Biochemist: The target is a BFN domain-containing protein from Spirochaetia: MMPDDLMEVNIADVSITNVGFALFFKPVGSTSPKVVPIFIGPLETYSISSALDGITPPRPNTHDLMINIFKQMEARLLHVVINDIIGNIFYARIVIQHEDRILEIDARPSDSVALAIRSGCPIFMHEKVYRDAAVIIGEEGEAAETGEKPIISDENQVEDRTDLERLQEQLQRALENENYEDAARIRDRIRDFKQEN

The starting binder is a nanobody, numbered sequentially along its chain: QWQLVESGGGLVQAGGSLRLSCTASGFTISDLFMGWYRQTAGNEREWVAAISPVGITLYADSVKGRFTISRDNAKNTVYLQMNSLKPEDTAVYYCAALRQNPDGGGPGKRYWGQGTPVTVSS

A model of the two together, with the target as the first chain:
């Protein structure tokens, strides 16, 4: 059973901005101009964009390979969740059925979305991610509302050095090393830091 | 042609219960992700609940603990049991089916019902 505070989202757009490549998410059925931007790498952007356009490459890329591995192992991708944001680092989970078990696998949002698009499974987002990260995008490529800056994703960070930036780097290293207990502790510290400032 | 038909809406007092049904025709729901959404007057449509092809249920925070989604593949029908209803649950409720491409064929396609109105009086 998934944790509380979910909403279903879809990809509103994939584009290049003045600070990098971005995915833009919005709640399914929403007509609001608010979107959640997540900045990702150029290779992941190409993988997502081609899948959205229904383009089948002559050779499978990494995301195609993962789908094929799931099929060969008789694992079923059920859905994905963008489940947290700490500072400018987004977290995702891939939910898979294998035999009689439900597996939740930590993943980057870019990889989770690339798999979800290919399989056509739903994408969910925790309400806190939407609340903390959604912005109103004005004219093409600008974040013109409220005066808040666009949020930079974990794959393509462009930010000033701060105590927050140091915590975000520590979190990324903990995730890369699969130290998830430490990652949760650092995430909580980042959340406390943001509330104090 | 593929259709989803919702039923079971109506007027109910706060604290009451309703059970919505959504029956598919022209296709089979057994391998589909099914969902309920709602739209209040002057507001945007919001997701309420979903049930996966394998029976995993997911709920929006606003309805968790009060609403239960279920499916009966033999009847080609999805249900939403709504308990402890509040005036803020007043909305038109829509059923949706998500067709997937599990072998990697690309994005899914969503099919919507026409909606069934629910009014919860205080």
């Amino acid at each position: 059973m998934m944790p509380d505070d979910l909403m279903e989202v879809n990809i509103a757009d994939v584009s290049i901005t003045n600070v990098g490549f971005a995915l833009f998410f919005k709640p399914v059925g929403s007509t609001s101009p608010k979107v959640v931007p997540i900045f990702i790498g150029p290779l992941e952007t190409y993988s997502i964009s081609s899948a959205l356009d229904g383009i089948t490459p002559p050779r499978p890329n990494t995301h195609d390979l993962m789908i094929n591995i799931f099929k060969q192992m008789e694992a079923r991708l059920l859905h994905v969740v963008i489940n947290d944001i700490i500072g400018n680092i987004f977290y995702a989970r891939i939910v898979i059925q294998h035999e009689d078990r439900i597996l939740e696998i930590d993943a980057r949002p870019s990889d989770s979305v690339a798999l979800a698009i290919r399989s056509g499974c739903p994408i969910f987002m925790h309400e806190k991610v939407y609340r903390d990260a959604a912005v109103i995008i004005g004219e093409e490529g600008e974040a013109a509302e409220t005066g808040e800056k666009p949020i930079i994703s974990d794959e393509n960070q462009v930010e000033d050095r701060t105590d927050l930036e140091r915590l975000q780097e520590q979190l990324q290293r903990a995730l890369e090393n699969e130290n998830y207990e430490d990652a949760a502790r650092i995430r909580d510290r980042i959340r406390d830091f943001k509330q104090e400032n | 042609q593929w259709q989803l038909v919702e039923s079971g809406g109506g007027l109910v007092q706060a604290g009451g219960s309703l059970r919505l049904s959504c029956t598919a025709s022209g296709f089979t729901i057994s391998d589909l992700f099914m969902g309920w959404y709602r739209q209040t007057a002057g507001n945007e449509r919001e997701w309420v609940a979903a049930i996966s092809p394998v029976g995993i249920t997911l709920y929006a925070d606003s309805v968790k603990g009060r609403f239960t989604i279920s499916r009966d593949n033999a009847k080609n029908t999805v249900y939403l049991q709504m308990n402890s209803l509040k005036p803020e649950d007043t909305a038109v409720y829509y059923c949706a089916a998500l067709r997937q491409n599990p072998d990697g064929g690309g994005p899914g396609k969503r099919y919507w019902g026409q909606g069934t109105p629910v009014t919860v009086s205080s």

Structural biologist: Nothing here is measured; every structure and effect on binding is a prediction.

Biochemist: The first design changes binder Ile56 to Met and Gly104 to Ser. Ile56, in CDR2, rests against target Ile102; Gly104, in CDR3, grazes target Ile67 and Arg118. Does this favour or disfavour binding?

Structural biologist: It strongly disfavours predicted binding, so the starting sequence remains the working design. No reliable pose emerges, and either mutation could be responsible.

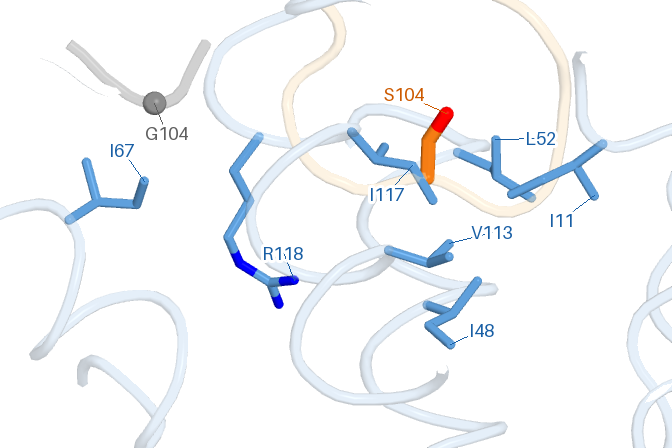
Gly104 to Ser near target Ile67 and Arg118, with the old residue gray, the new orange and the target blue. Dashes in these pictures mark polar contacts in a single prediction; the text counts only contacts that most of the models share.

Biochemist: Next come Gln100 to Met and Asp103 to Ser, in CDR3. Gln100 contacts target Gly120 and Cys121, and Asp103 meets target Lys71. Is binding poorer, as my colleague thinks?

Structural biologist: Yes, predicted binding is far poorer. The new contacts are uncertain, but losing a negative charge beside that lysine may contribute.

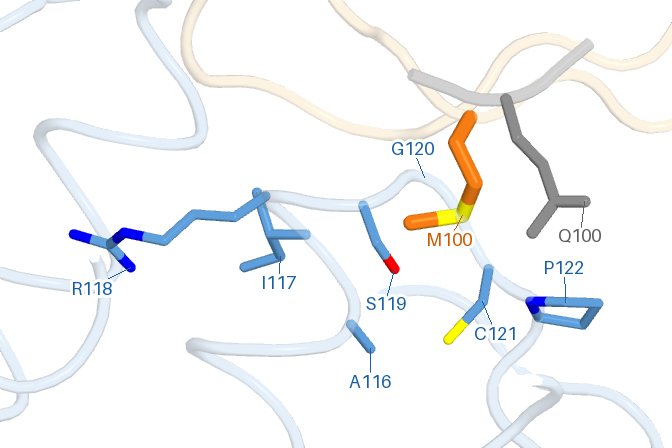
Gln100 to Met, overlaid near target Gly120 and Cys121.

Biochemist: Should I worry about Leu58 to Tyr with Gly106 to Arg? Leu58 lies against target Leu6, His79 and Phe124, while Gly106 hydrogen-bonds to target Arg118, backbone to backbone.

Structural biologist: Yes, binding is predicted to worsen sharply, with no dependable placement. Both replacements are larger and might crowd closely fitted positions.

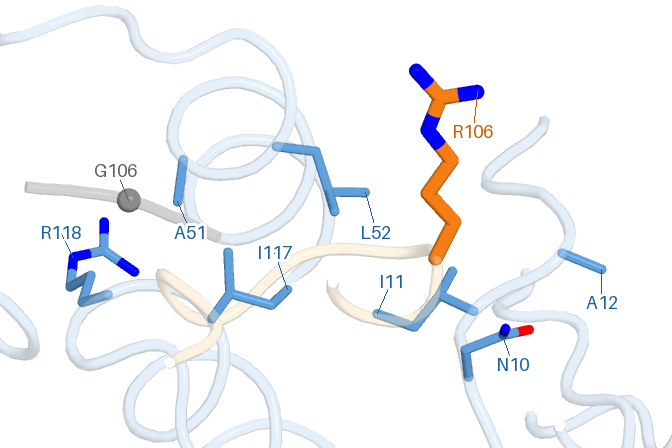
Gly106 to Arg, overlaid near target Ile117 and Arg118.

Biochemist: Does Ile56 to Leu with Arg99 to Gln improve affinity? Ile56 contacts target Ile102, and Arg99, in CDR3, only brushes target Gly120.

Structural biologist: Yes, predicted affinity improves, and this becomes the working design. Leu56 lightly touches target Leu78, His79 and Val95, while Gln99 still brushes Gly120. Binder Tyr37 and Leu58 lose their packing against target Val28 and Leu6, respectively, and binder Asp61 is no longer close to target Glu127. Less charge repulsion might help, but neither mutation can be credited alone.

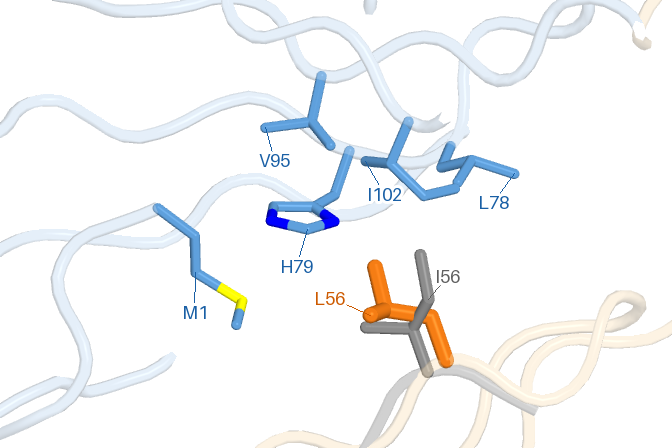
Ile56 to Leu among target Leu78, His79, Val95 and Ile102.

Biochemist: How does Pro53 to Ala with Gly104 to Leu affect binding? Pro53, in CDR2, leans on target Arg76, and Gly104 skims target Ile67 and Arg118.

Structural biologist: It heavily disfavours modelled binding relative to the new working design, leaving no clear pose. Proline restricts a backbone and glycine permits unusual turns, so both loops might change shape.

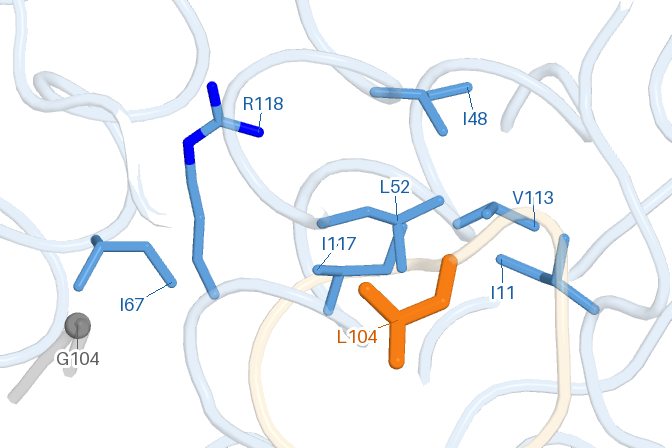
Gly104 to Leu, overlaid near target Ile67 and Arg118.

Biochemist: My colleague expects weaker binding from Phe33 to Pro with Gly104 to Lys. Phe33, in CDR1, sits against target Pro122 and Phe124; Gly104 grazes target Ile67 and Arg118. Do you agree?

Structural biologist: Yes, it is predicted to be much weaker. With no trustworthy pose, I can only suspect the lost aromatic ring or the lost glycine.

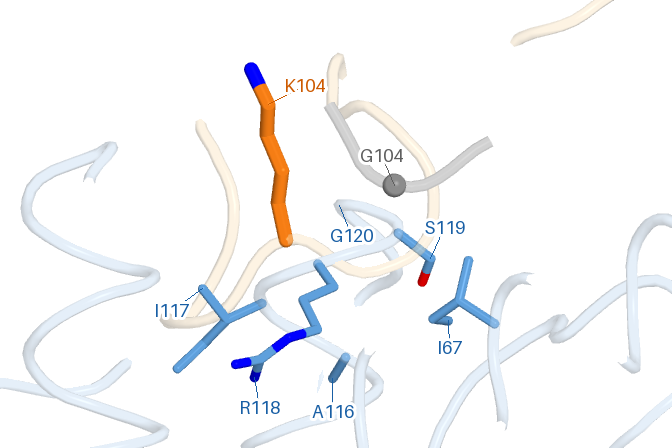
Gly104 to Lys, overlaid near target Ile67, Arg118 and Ser119.

Biochemist: Is Pro53 to Asp with Arg110 to His cause for concern? Pro53 contacts target Arg76, while Arg110 forms a salt bridge with target Glu8 and touches target Val28.

Structural biologist: Yes, computed binding deteriorates greatly, and the contacts are unresolved. Histidine, shorter and mostly neutral, would probably not preserve the salt bridge.

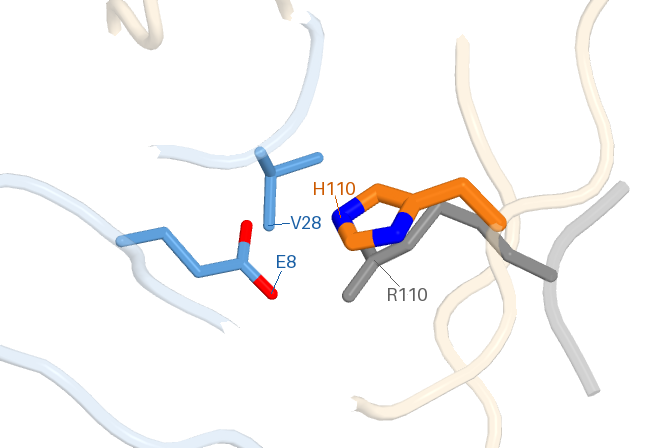
Arg110 to His, overlaid beside target Glu8 and Val28.

Biochemist: Does affinity rise with Gln100 to Leu and Pro102 to Tyr? Gln100 now hydrogen-bonds to target Arg76 besides contacting target Gly120 and Cys121. Pro102 just reaches target Ile67 and Ser119.

Structural biologist: No, predicted affinity drops steeply, without a settled pose. Leucine's side chain cannot hydrogen-bond, and removing proline may loosen the loop.

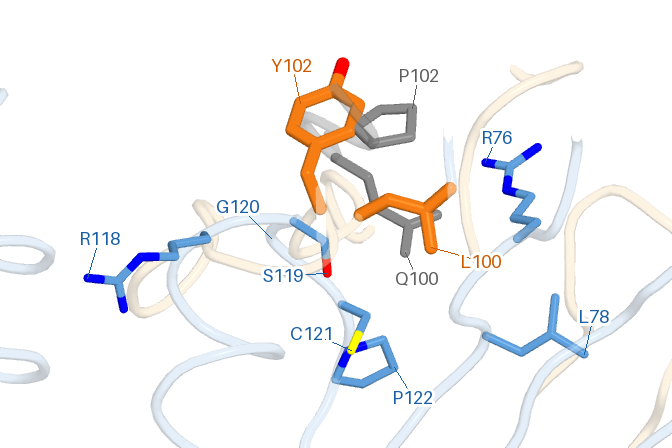
Gln100 to Leu and Pro102 to Tyr, overlaid near target Arg76, Ser119 and Gly120.

Biochemist: Asp103 meets target Lys71, and Gly106 bonds to the backbone of target Arg118. Do Asp103 to Phe and Gly106 to Thr help or hinder binding?

Structural biologist: They severely hinder predicted binding. No convincing arrangement appears; phenylalanine removes a charge, and branched threonine may resist the conformation glycine adopts.

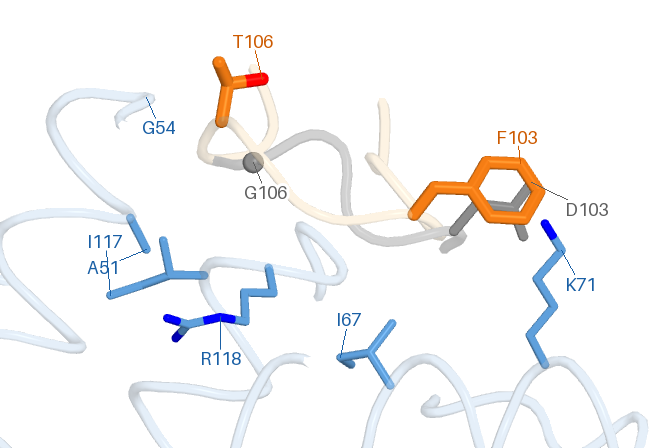
Asp103 to Phe and Gly106 to Thr with target Lys71 and Arg118.

Biochemist: Is my colleague justified in expecting poorer binding from Pro102 to Thr with Asp103 to Glu? Pro102 brushes target Ile67 and Ser119, and Asp103 adjoins target Lys71.

Structural biologist: Yes, modelled binding is far poorer, with no reliable contacts. Keeping the negative charge is apparently insufficient, at least when the neighbouring proline also changes.

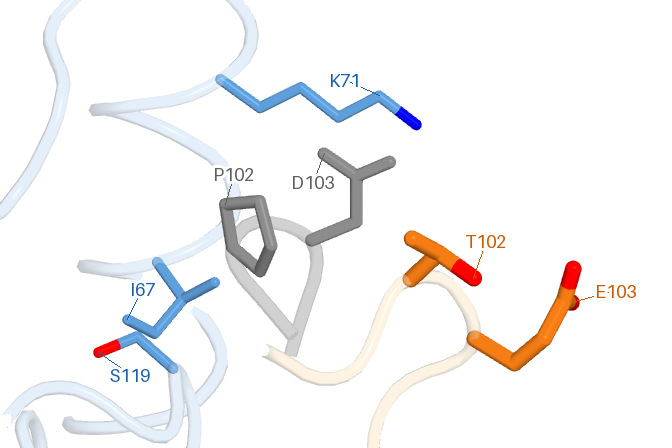
Pro102 to Thr and Asp103 to Glu, overlaid near target Ile67, Lys71 and Ser119.

Biochemist: Should I be wary of Asn101 to His with Pro107 to Glu? Asn101 shares a backbone hydrogen bond with target Ser119, and Pro107 nestles against target Leu52 and Ile117.

Structural biologist: Yes, binding is expected to suffer badly. The placement is uncertain, but a charged glutamate seems poorly suited to that hydrophobic patch.

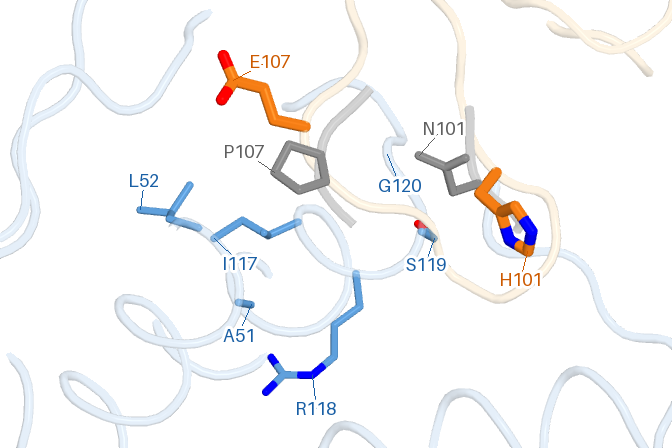
Asn101 to His and Pro107 to Glu, overlaid near target Leu52, Ile117 and Ser119.

Biochemist: Tell me whether Leu56 to Trp with Gly106 to Glu improves affinity. Leu56 skims target Leu78, His79 and Val95; Gly106 pairs with the backbone of target Arg118.

Structural biologist: No, computed affinity falls a long way, and no pose is credible. Replacing Gly106 may again disturb CDR3, though tryptophan's bulk could also matter.

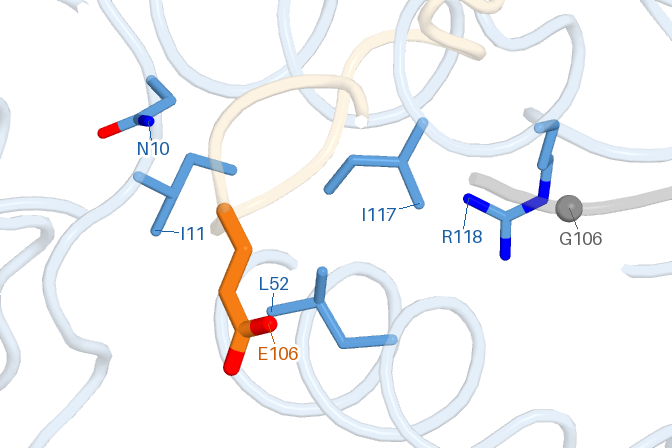
Gly106 to Glu, overlaid near target Leu52, Ile117 and Arg118.

Biochemist: Which way do Gln99 to Ser and Gly104 to Glu move binding? Gln99 lightly touches target Gly120, as Gly104 does target Ile67 and Arg118.

Structural biologist: Sharply downward in the prediction, with no clear docking. Serine, leucine, lysine and glutamate at binder position 104 all accompany large losses, suggesting that glycine matters for loop shape, although none appears alone.

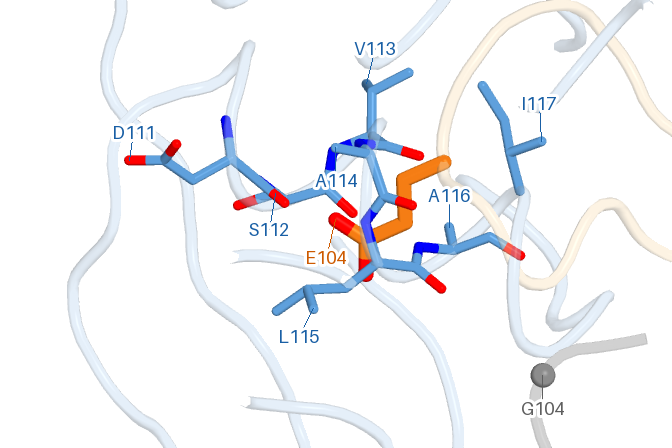
Gly104 to Glu, overlaid near target Val113, Ala114 and Ile117.

Biochemist: My colleague suspects Asp31 to Gln with Gly106 to Asp weakens binding. Asp31, in CDR1, makes a salt bridge and a backbone hydrogen bond with target Arg76; Gly106 bonds to target Arg118. Does that suspicion hold?

Structural biologist: Yes, predicted binding is much weaker, and the pose is indeterminate. Glutamine cannot keep the salt bridge, which may compound the loss of glycine.

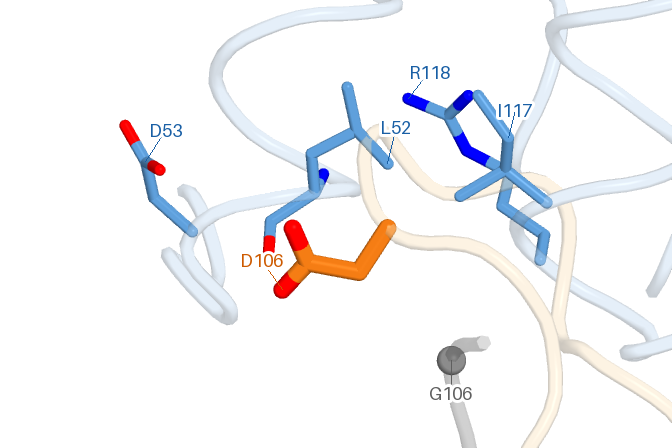
Gly106 to Asp, overlaid near target Leu52, Asp53 and Arg118.

Biochemist: Need I worry about Phe33 to His with Ser52 to Asp? Phe33 rests on target Pro122 and Phe124, and Ser52, in CDR2, grazes target Leu78.

Structural biologist: No, binding is predicted to strengthen greatly, and both mutations join the working design. His33 keeps the same partners, plausibly because it too has a flat ring. Asp52 still only grazes Leu78, and binder Tyr37 regains target Val28. These contacts explain neither the size of the gain nor which mutation supplies it.

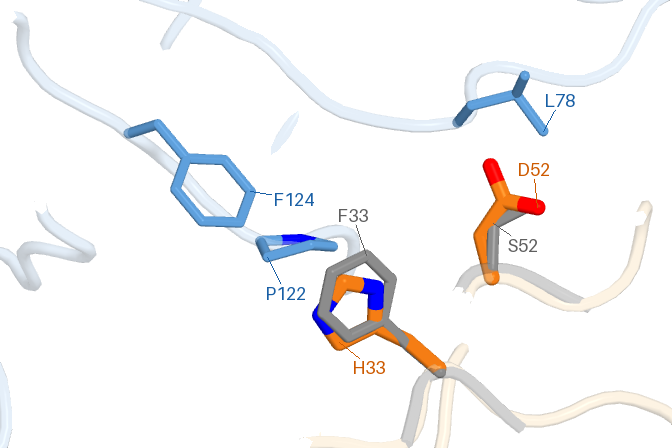
Phe33 to His and Ser52 to Asp beside target Leu78, Pro122 and Phe124.

Biochemist: Does Gln100 to Leu with Asp103 to Ser improve on that affinity? Gln100 lies against target Gly120 and Cys121, and Asp103 against target Lys71.

Structural biologist: No, modelled affinity plunges, with no dependable pose. Each replacement also appears in an earlier loss, suggesting that one or both original polar side chains matter.

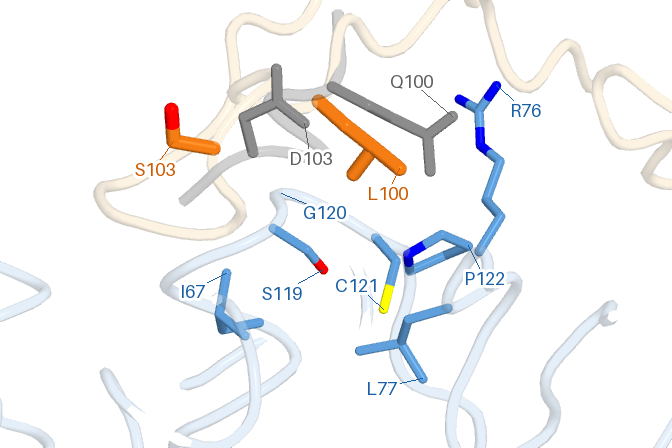
Gln100 to Leu and Asp103 to Ser, overlaid near target Ile67, Gly120 and Cys121.

Biochemist: Do Asp52 to Gln and Gly105 to Ala favour or disfavour binding? Asp52 brushes target Leu78, and Gly105 shares a backbone hydrogen bond with target Arg118.

Structural biologist: They strongly disfavour predicted binding, leaving the contacts unclear. Even a methyl group might disturb this turn, though losing Asp52 could equally be responsible.

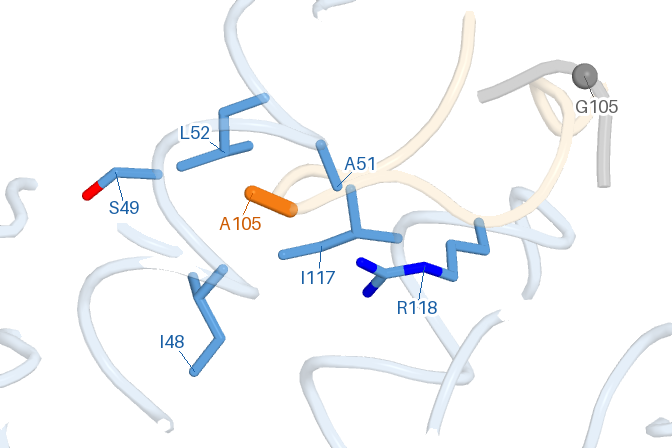
Gly105 to Ala, overlaid near target Leu52, Ile117 and Arg118.

Biochemist: His33 contacts target Pro122 and Phe124, and Gly106 bonds to target Arg118. Would His33 to Val with Gly106 to Met bind less well, as my colleague believes?

Structural biologist: Yes, far less well in the prediction. The nanobody sits differently, with Val33 against target Pro42 and Met106 against target Gln172. Losing the ring, the glycine or both may undermine the original arrangement.

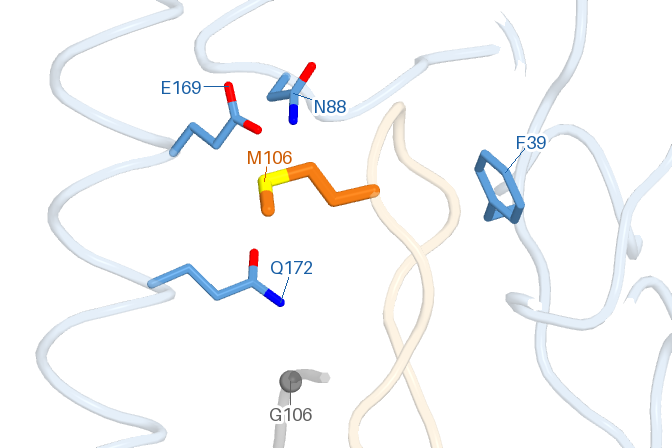
Gly106 to Met near target Glu169 and Gln172, with the earlier binder laid onto the variant's pose.

Biochemist: Which design is best overall?

Structural biologist: The one carrying Phe33 to His, Ser52 to Asp, Ile56 to Leu and Arg99 to Gln: QWQLVESGGGLVQAGGSLRLSCTASGFTISDLHMGWYRQTAGNEREWVAAIDPVGLTLYADSVKGRFTISRDNAKNTVYLQMNSLKPEDTAVYYCAALQQNPDGGGPGKRYWGQGTPVTVSS

It is predicted to bind far better than the start, with moderate confidence in its interface.

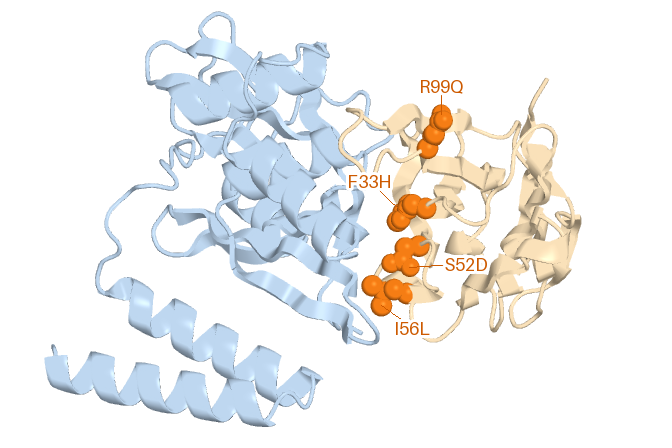
The final complex, with the target pale blue, the binder pale orange and the mutated side chains as orange spheres.

Biochemist: What does this target want from a binder?

Structural biologist: The predictions favour a CDR3 whose backbone pairs with the target's: binder Asn101 with target Ser119, and binder Gly105 and Gly106 with target Arg118. They favour complementary charges, with binder Asp31, Asp103 and Arg110 facing target Arg76, Lys71 and Glu8, respectively.

For packing, they favour a flat ring at binder position 33 against target Pro122 and Phe124, and nonpolar binder Pro53, Leu58 and Pro107 against target Arg76, Phe124 and Ile117. The binder's framework residues Tyr37, Glu44 and Trp47 also contact the target, but are never varied.

The predicted gains come from His33 with Asp52 and Leu56 with Gln99, which keep a ring or alter lightly touching positions. The predictions argue against replacing binder glycines 104 to 106, removing the loop prolines or Gln100, or giving up salt bridges. Since every mutation comes paired with another, each single-position preference remains an inference.